Substitutions in a minibinder against Archaeoglobus fulgidus AF_1993

Target, the uncharacterized protein AF_1993: NYYYEANYDKELVAYDEGVFNDRVHFTSELLGPGTYRIIAGGTGIVEDIEIIDRSGNVVAKHEDTTNLLYGSSNSFVVRVNYAPPNPGEEYEATIEIYRYVEK

Starting binder, 93 residues: SKVRIVIKITADSFEEAWRLLEEILRFALELARKLGITFKYQIKAEDGRFEIEIFVEAEDPEVAEEFAKRLEQLAREIADQMGVKVEITIEVE

The predicted pose of the binder on its target:
Amino acid sequence: NYYYEANYDKELVAYDEGVFNDRVHFTSELLGPGTYRIIAGGTGIVEDIEIIDRSGNVVAKHEDTTNLLYGSSNSFVVRVNYAPPNPGEEYEATIEIYRYVEK
Amino acid sequence: SKVRIVIKITADSFEEAWRLLEEILRFALELARKLGITFKYQIKAEDGRFEIEIFVEAEDPEVAEEFAKRLEQLAREIADQMGVKVEITIEVE
């Protein structure tokens, strides 16, 4: 998928990173309609990627994936939940969100 | 009413599959606007498979089913024009 991503116009709309030793989450700003690539990384466990509607309801939950191609005809928020690989163990967590734009 | 549409694409490259997907999504957005509904989708591209799952929720089940039927018809038409094979499954809840 790396080669395909390099050949398409995309815009980085969110990025964050940090070092933690407990459960944490990242919550995006409200994202507009469109197609997005959501990449959660680091040395910890990515438990899930949640899609949240404007009212605060979780409307989709993606387990066992750290690289999600997702889109909607409506606005939504992305929340990624992280956990340490072992209790209390220090880990790095990263998040990148790209929006695909038409050339 | 909830409808799930799965389109599995078999193409020679990710680029070819992505072009078909873009045409499908462009049509889906316009159709959804005309019908007053919303949809969400997830794309999987692994092991030579390219697949999109589309989830539609509408108050009127006939509208959700019309969206799915028209989207399937378009997807098959464009795939035929491009020489790309598709398998389409529509599930109604």

The site centres on the target strand running from Leu68 to Ser72 and the loop that follows. Binder strand 2 pairs with it through backbone hydrogen bonds from Phe39, Tyr41 and Ile43 to target Ser73, Gly71 and Leu69, respectively, while binder helix 1 adds side-chain contacts. All structures and binding effects described here are computed predictions, and none is an experimental measurement. Each round alters the baseline, meaning the best binder so far.

Round 1 changes Trp18 to Val and Phe39 to Leu. Trp18, on helix 1, rests against target Leu69 and Tyr100, while Phe39 touches target Ser73 and bonds through its backbone to Ser72 and Ser73. The result is a large predicted loss, and the baseline stands. The variant cannot be placed reliably on the target. Removing aromatic bulk may undermine packing, but the two effects cannot be separated.

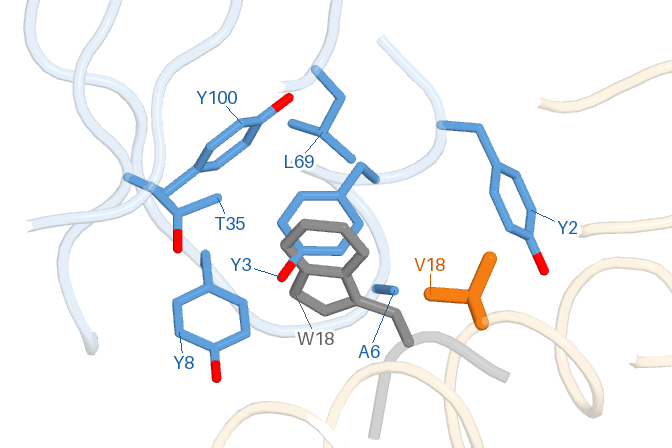
Trp18 to Val, with the old side chain gray, the new one orange, and target residues including Leu69 and Tyr100 blue. Throughout, dashed lines are the polar contacts of just the one model drawn; the text follows the consensus of the predictions, so the two can differ.

Round 2 combines Phe39 to His, beside target Ser73, with Gln42 to Lys. Gln42, on strand 2, hydrogen-bonds to target His62 and touches Leu68. A large predicted loss follows, so neither is kept. With no dependable model of the complex, contacts offer no explanation, though histidine may be too polar for position 39.

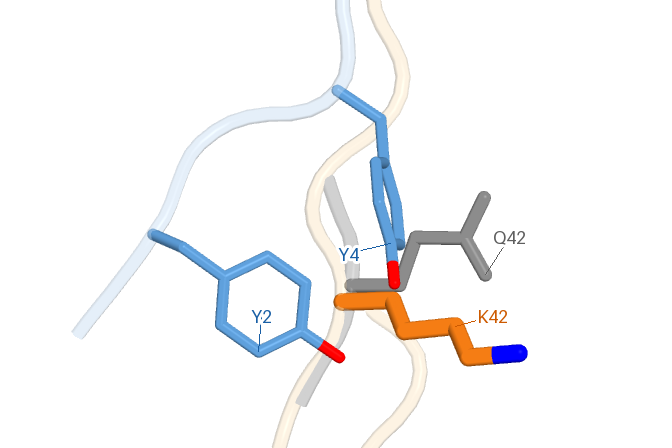
Gln42 to Lys, with the old binder overlaid on the new pose and target Tyr2 and Tyr4 shown.

Round 3 changes Phe39 to Ile, again beside target Ser73, and Lys40 to Arg. Lys40 bonds to the backbone of target Val59 and lies against Tyr70 and Ser72. The pair gives a predicted gain and enters the baseline. Ile39 preserves the backbone bonds, while Arg40 contacts target Val59 and Tyr70 and hydrogen-bonds to the latter. Isoleucine's preference for strands and arginine's broad polar tip could each contribute.

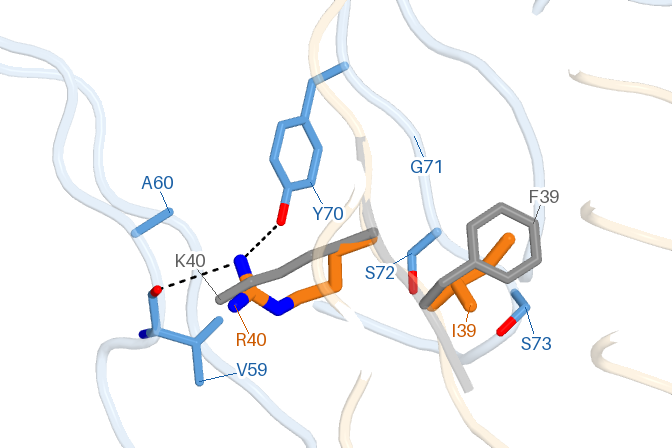
Phe39 to Ile and Lys40 to Arg, near target Val59, Tyr70, Ser72 and Ser73.

Round 4 changes Ile39 to Lys, at a residue that engages target Ser72 and Ser73 only through its backbone. The predicted loss is large, and Ile39 stays. No reliable binding arrangement emerges. A hydrophobic side chain here probably helps hold the binder strand in position for pairing, a role that charged lysine would fill poorly.

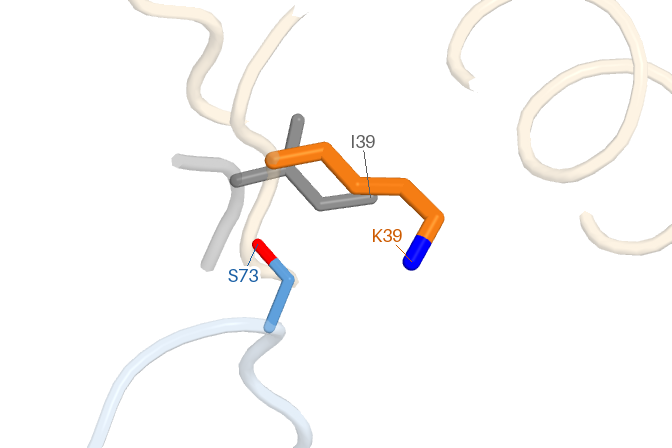
Ile39 to Lys, beside target Ser73.

In round 5, Gln42 to Ser shortens a side chain lying against target His62 and Leu68. Predicted binding is essentially unchanged, and the baseline is retained. Ser42 touches target Tyr70 instead, and several helix 1 contacts shift, suggesting that the exchanges roughly cancel.

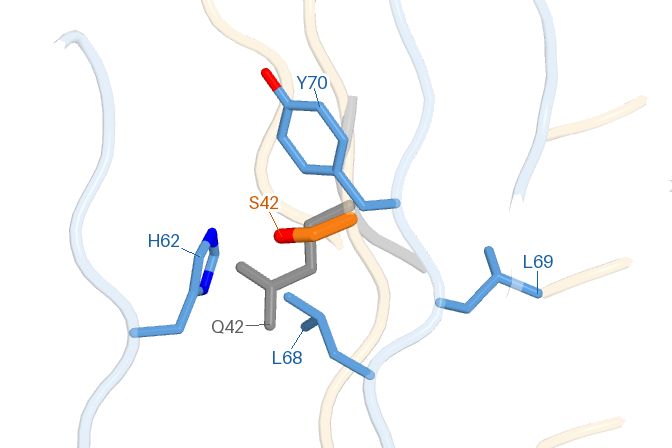
Gln42 to Ser, among target His62, Leu68 and Tyr70.

Round 6 tries Gln42 to Glu at the same contact with target His62 and Leu68. This brings a predicted loss and is dropped. Glu42 hydrogen-bonds to target His62 and touches Tyr70, but it also puts negative charge near target Asp64. Repulsion may outweigh the added bond.

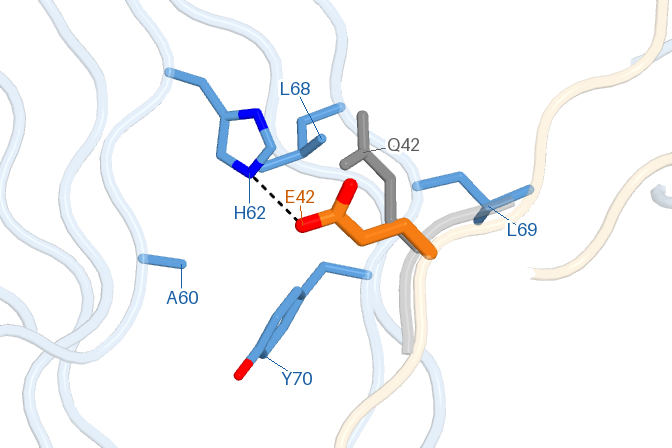
Gln42 to Glu, with target His62, Leu68 and Tyr70.

Round 7 changes Gln42 to Arg, once more facing target His62 and Leu68. A predicted gain makes this the baseline. Arg42 keeps both contacts, hydrogen-bonds to His62 and forms a salt bridge with target Asp64. Charge complementarity would explain the opposite effects of arginine and glutamate. Lysine in round 2 is also positive, but the accompanying His39 obscures its effect.

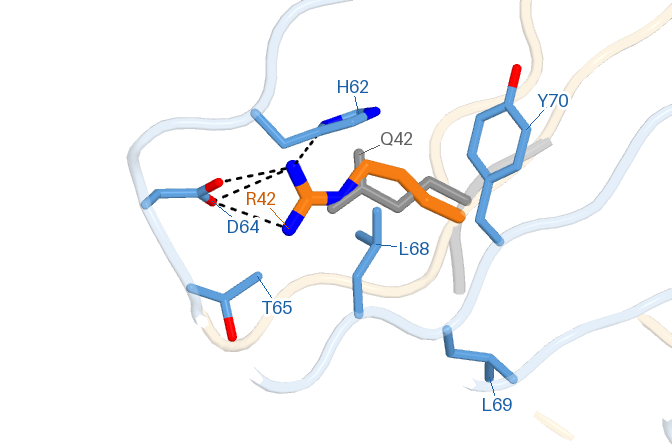
Gln42 to Arg, with target His62, Asp64 and Leu68.

Round 8 pairs Phe14 to Ala with Ile39 to Asn. Phe14, on helix 1, contacts target Tyr4 and Leu69, and the Ile39 backbone bonds to target Ser73. Together they produce a predicted loss, leaving the baseline in place. Ala14 has no persistent target contact, and binder Trp18 loses target Tyr8, Leu69 and Tyr100, although Asn39 maintains the backbone pairing. Either looser helix packing or polarity at position 39 could be responsible.

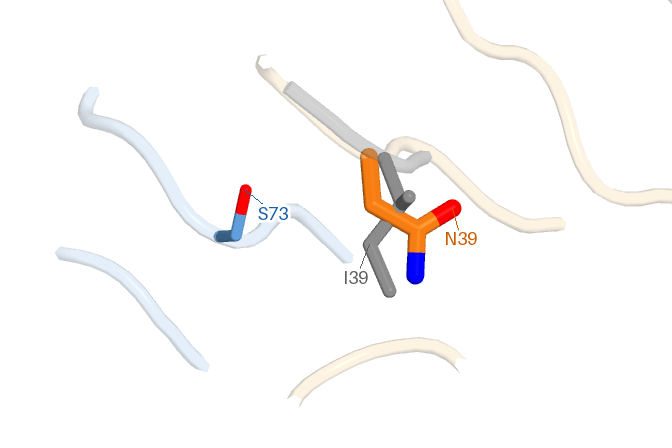
Ile39 to Asn, beside target Ser73.

Round 9 changes Phe14 to Pro, removing the same ring from target Tyr4 and Leu69, and Ala45 to Gln, at a strand 2 position with no consistent target partner. The outcome is a predicted gain, and both are carried forward. Pro14 makes no lasting contact in this model, and Gln45 only grazes target Asn1. Binder Ile39 and Arg40 recover hydrogen bonds to target Ser72 and Tyr70, respectively, so the strand may sit better. Contacts at the substituted positions do not explain the gain, and neither change can be credited alone.

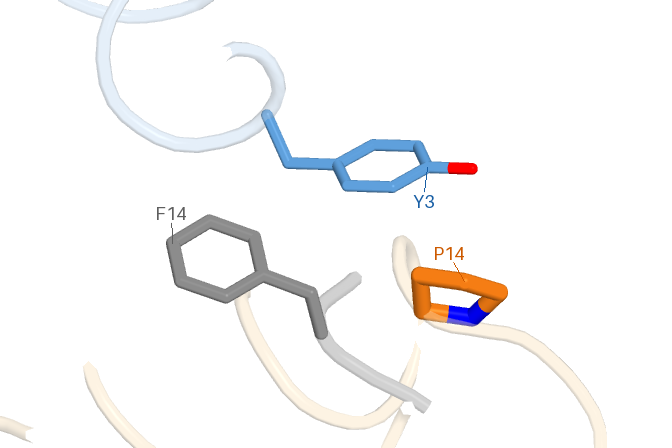
Phe14 to Pro near target Tyr3, with the old binder overlaid on the new pose.

In round 10, Arg40 to Val replaces a residue that spans target Val59 and Tyr70 and hydrogen-bonds to the tyrosine. The substitution is set aside after a predicted loss. Val40 touches target Tyr70 and Ser72 but lacks both the hydrogen bond and the Val59 contact. Although valine suits strands, it appears too short here.

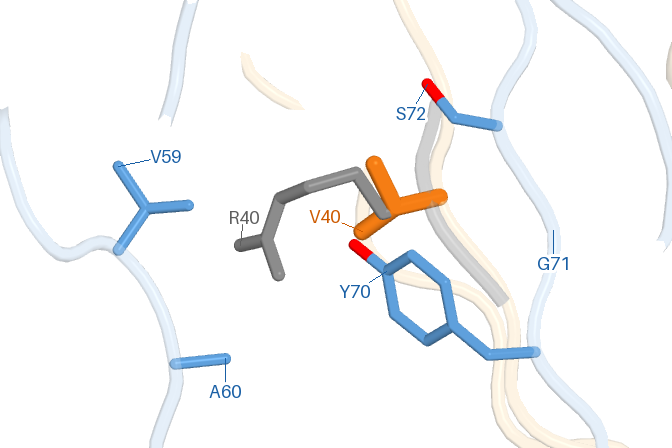
Arg40 to Val, near target Val59, Tyr70 and Ser72.

Round 11 changes Trp18 to Phe, where the tryptophan now rests on target Tyr4. Phe18 yields a predicted gain and joins the baseline. It contacts target Tyr3, Tyr4, Asn7 and Tyr8. The smaller ring seems to fit this tyrosine-rich patch better while retaining the aromatic surface that valine lacks in round 1.

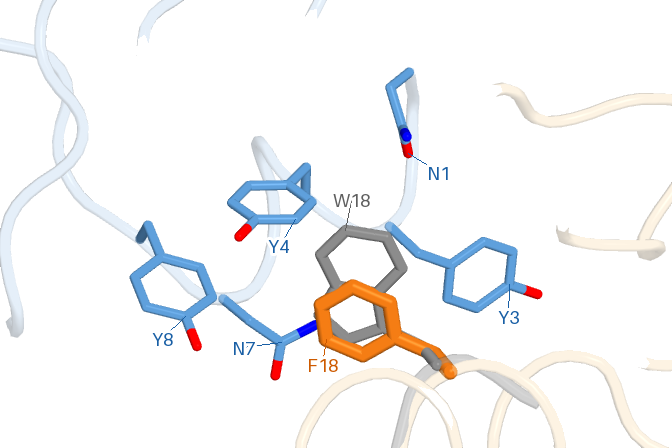
Trp18 to Phe, among target Tyr3, Tyr4, Asn7 and Tyr8.

Round 12 tests Arg42 to Leu. The arginine lies along target His62 and Leu68 and pairs with Asp64. There is a predicted loss, so Arg42 remains. Leu42 contacts target His62 and Tyr70 but cannot form the salt bridge, supporting the inference that charge matters here beyond packing alone.

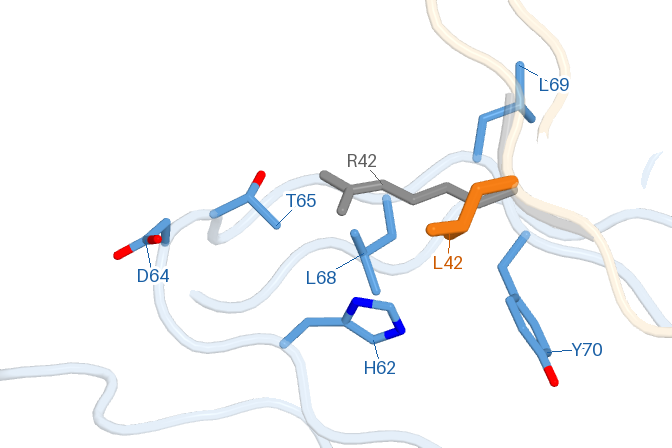
Arg42 to Leu, with target His62, Asp64, Leu68 and Tyr70.

Round 13 changes Ile43 to Trp. On strand 2, Ile43 touches target Tyr4 and Leu69 and pairs with the Leu69 backbone. A large predicted loss rules the substitution out. Trp43 retains these interactions and adds target Thr35, but binder Phe18 loses target Asn7 and Tyr8, and binder Glu15 loses target Tyr3. The bulky ring may wedge helix 1 away from the target.

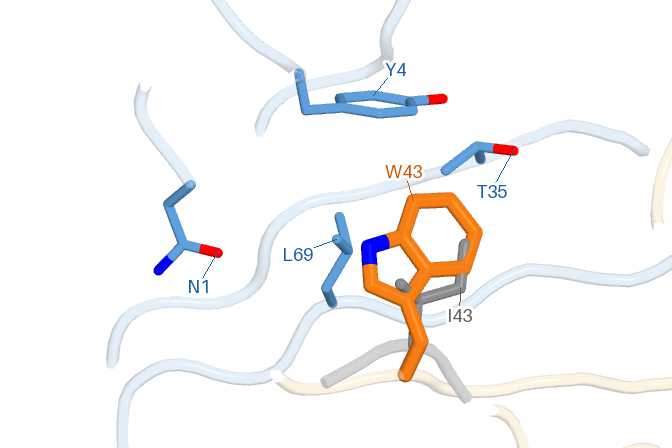
Ile43 to Trp, near target Tyr4, Thr35 and Leu69.

Round 14 changes Arg40 to Tyr, replacing the side chain that touches target Val59 and bonds to Tyr70. Predicted binding holds about level, and the baseline keeps arginine. Tyr40 spreads across target Ile51, Val59, Tyr70 and Ser72. Broader packing plausibly offsets the missing hydrogen bond, and tyrosine, unlike valine, still reaches Val59.

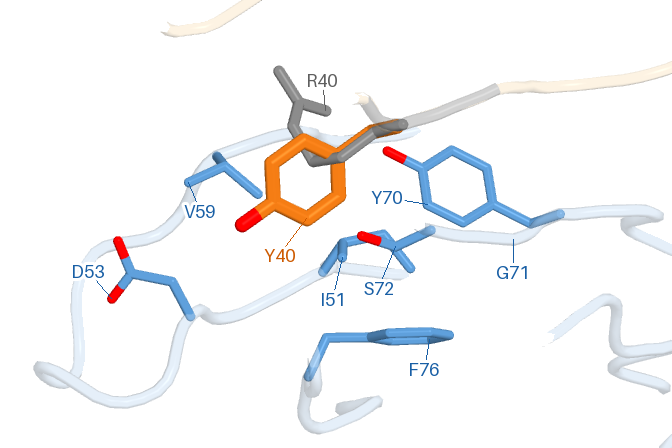
Arg40 to Tyr, among target Ile51, Val59, Tyr70 and Ser72.

The best design is the baseline from round 11, with a large predicted gain over the start and a confidently modelled interface. It carries Phe14 to Pro, Trp18 to Phe, Phe39 to Ile, Lys40 to Arg, Gln42 to Arg and Ala45 to Gln.

Final binder: SKVRIVIKITADSPEEAFRLLEEILRFALELARKLGITIRYRIKQEDGRFEIEIFVEAEDPEVAEEFAKRLEQLAREIADQMGVKVEITIEVE

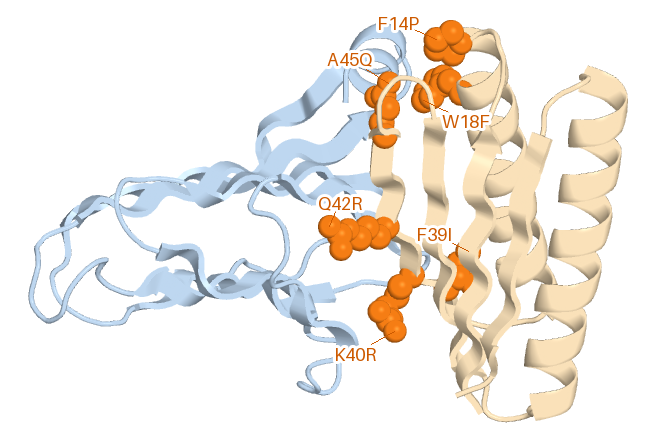
The final complex, with the target pale blue, the binder pale orange, and side chains that differ from the start as orange spheres.

The predictions favor a binder that pairs a strand with target Leu69 to Ser73 through positions 39, 41 and 43. Binder Tyr41, never varied, also hydrogen-bonds to target Gly34 and Thr35. Position 39 does well with hydrophobic isoleucine, whereas lysine gives a large predicted loss, and leucine, histidine and asparagine appear only in losing pairs. Position 40 favors a side chain long enough to cover target Val59 and Tyr70, such as arginine or tyrosine rather than valine. Position 42 favors arginine reaching target Asp64, with glutamate and leucine best avoided.

On binder helix 1, the predictions favor phenylalanine at 18 against target Tyr3, Tyr4, Asn7 and Tyr8. That fit appears to need a moderately sized residue at binder position 43, where isoleucine serves and tryptophan should be avoided. Binder Pro14 and Gln45 are supported only as a pair.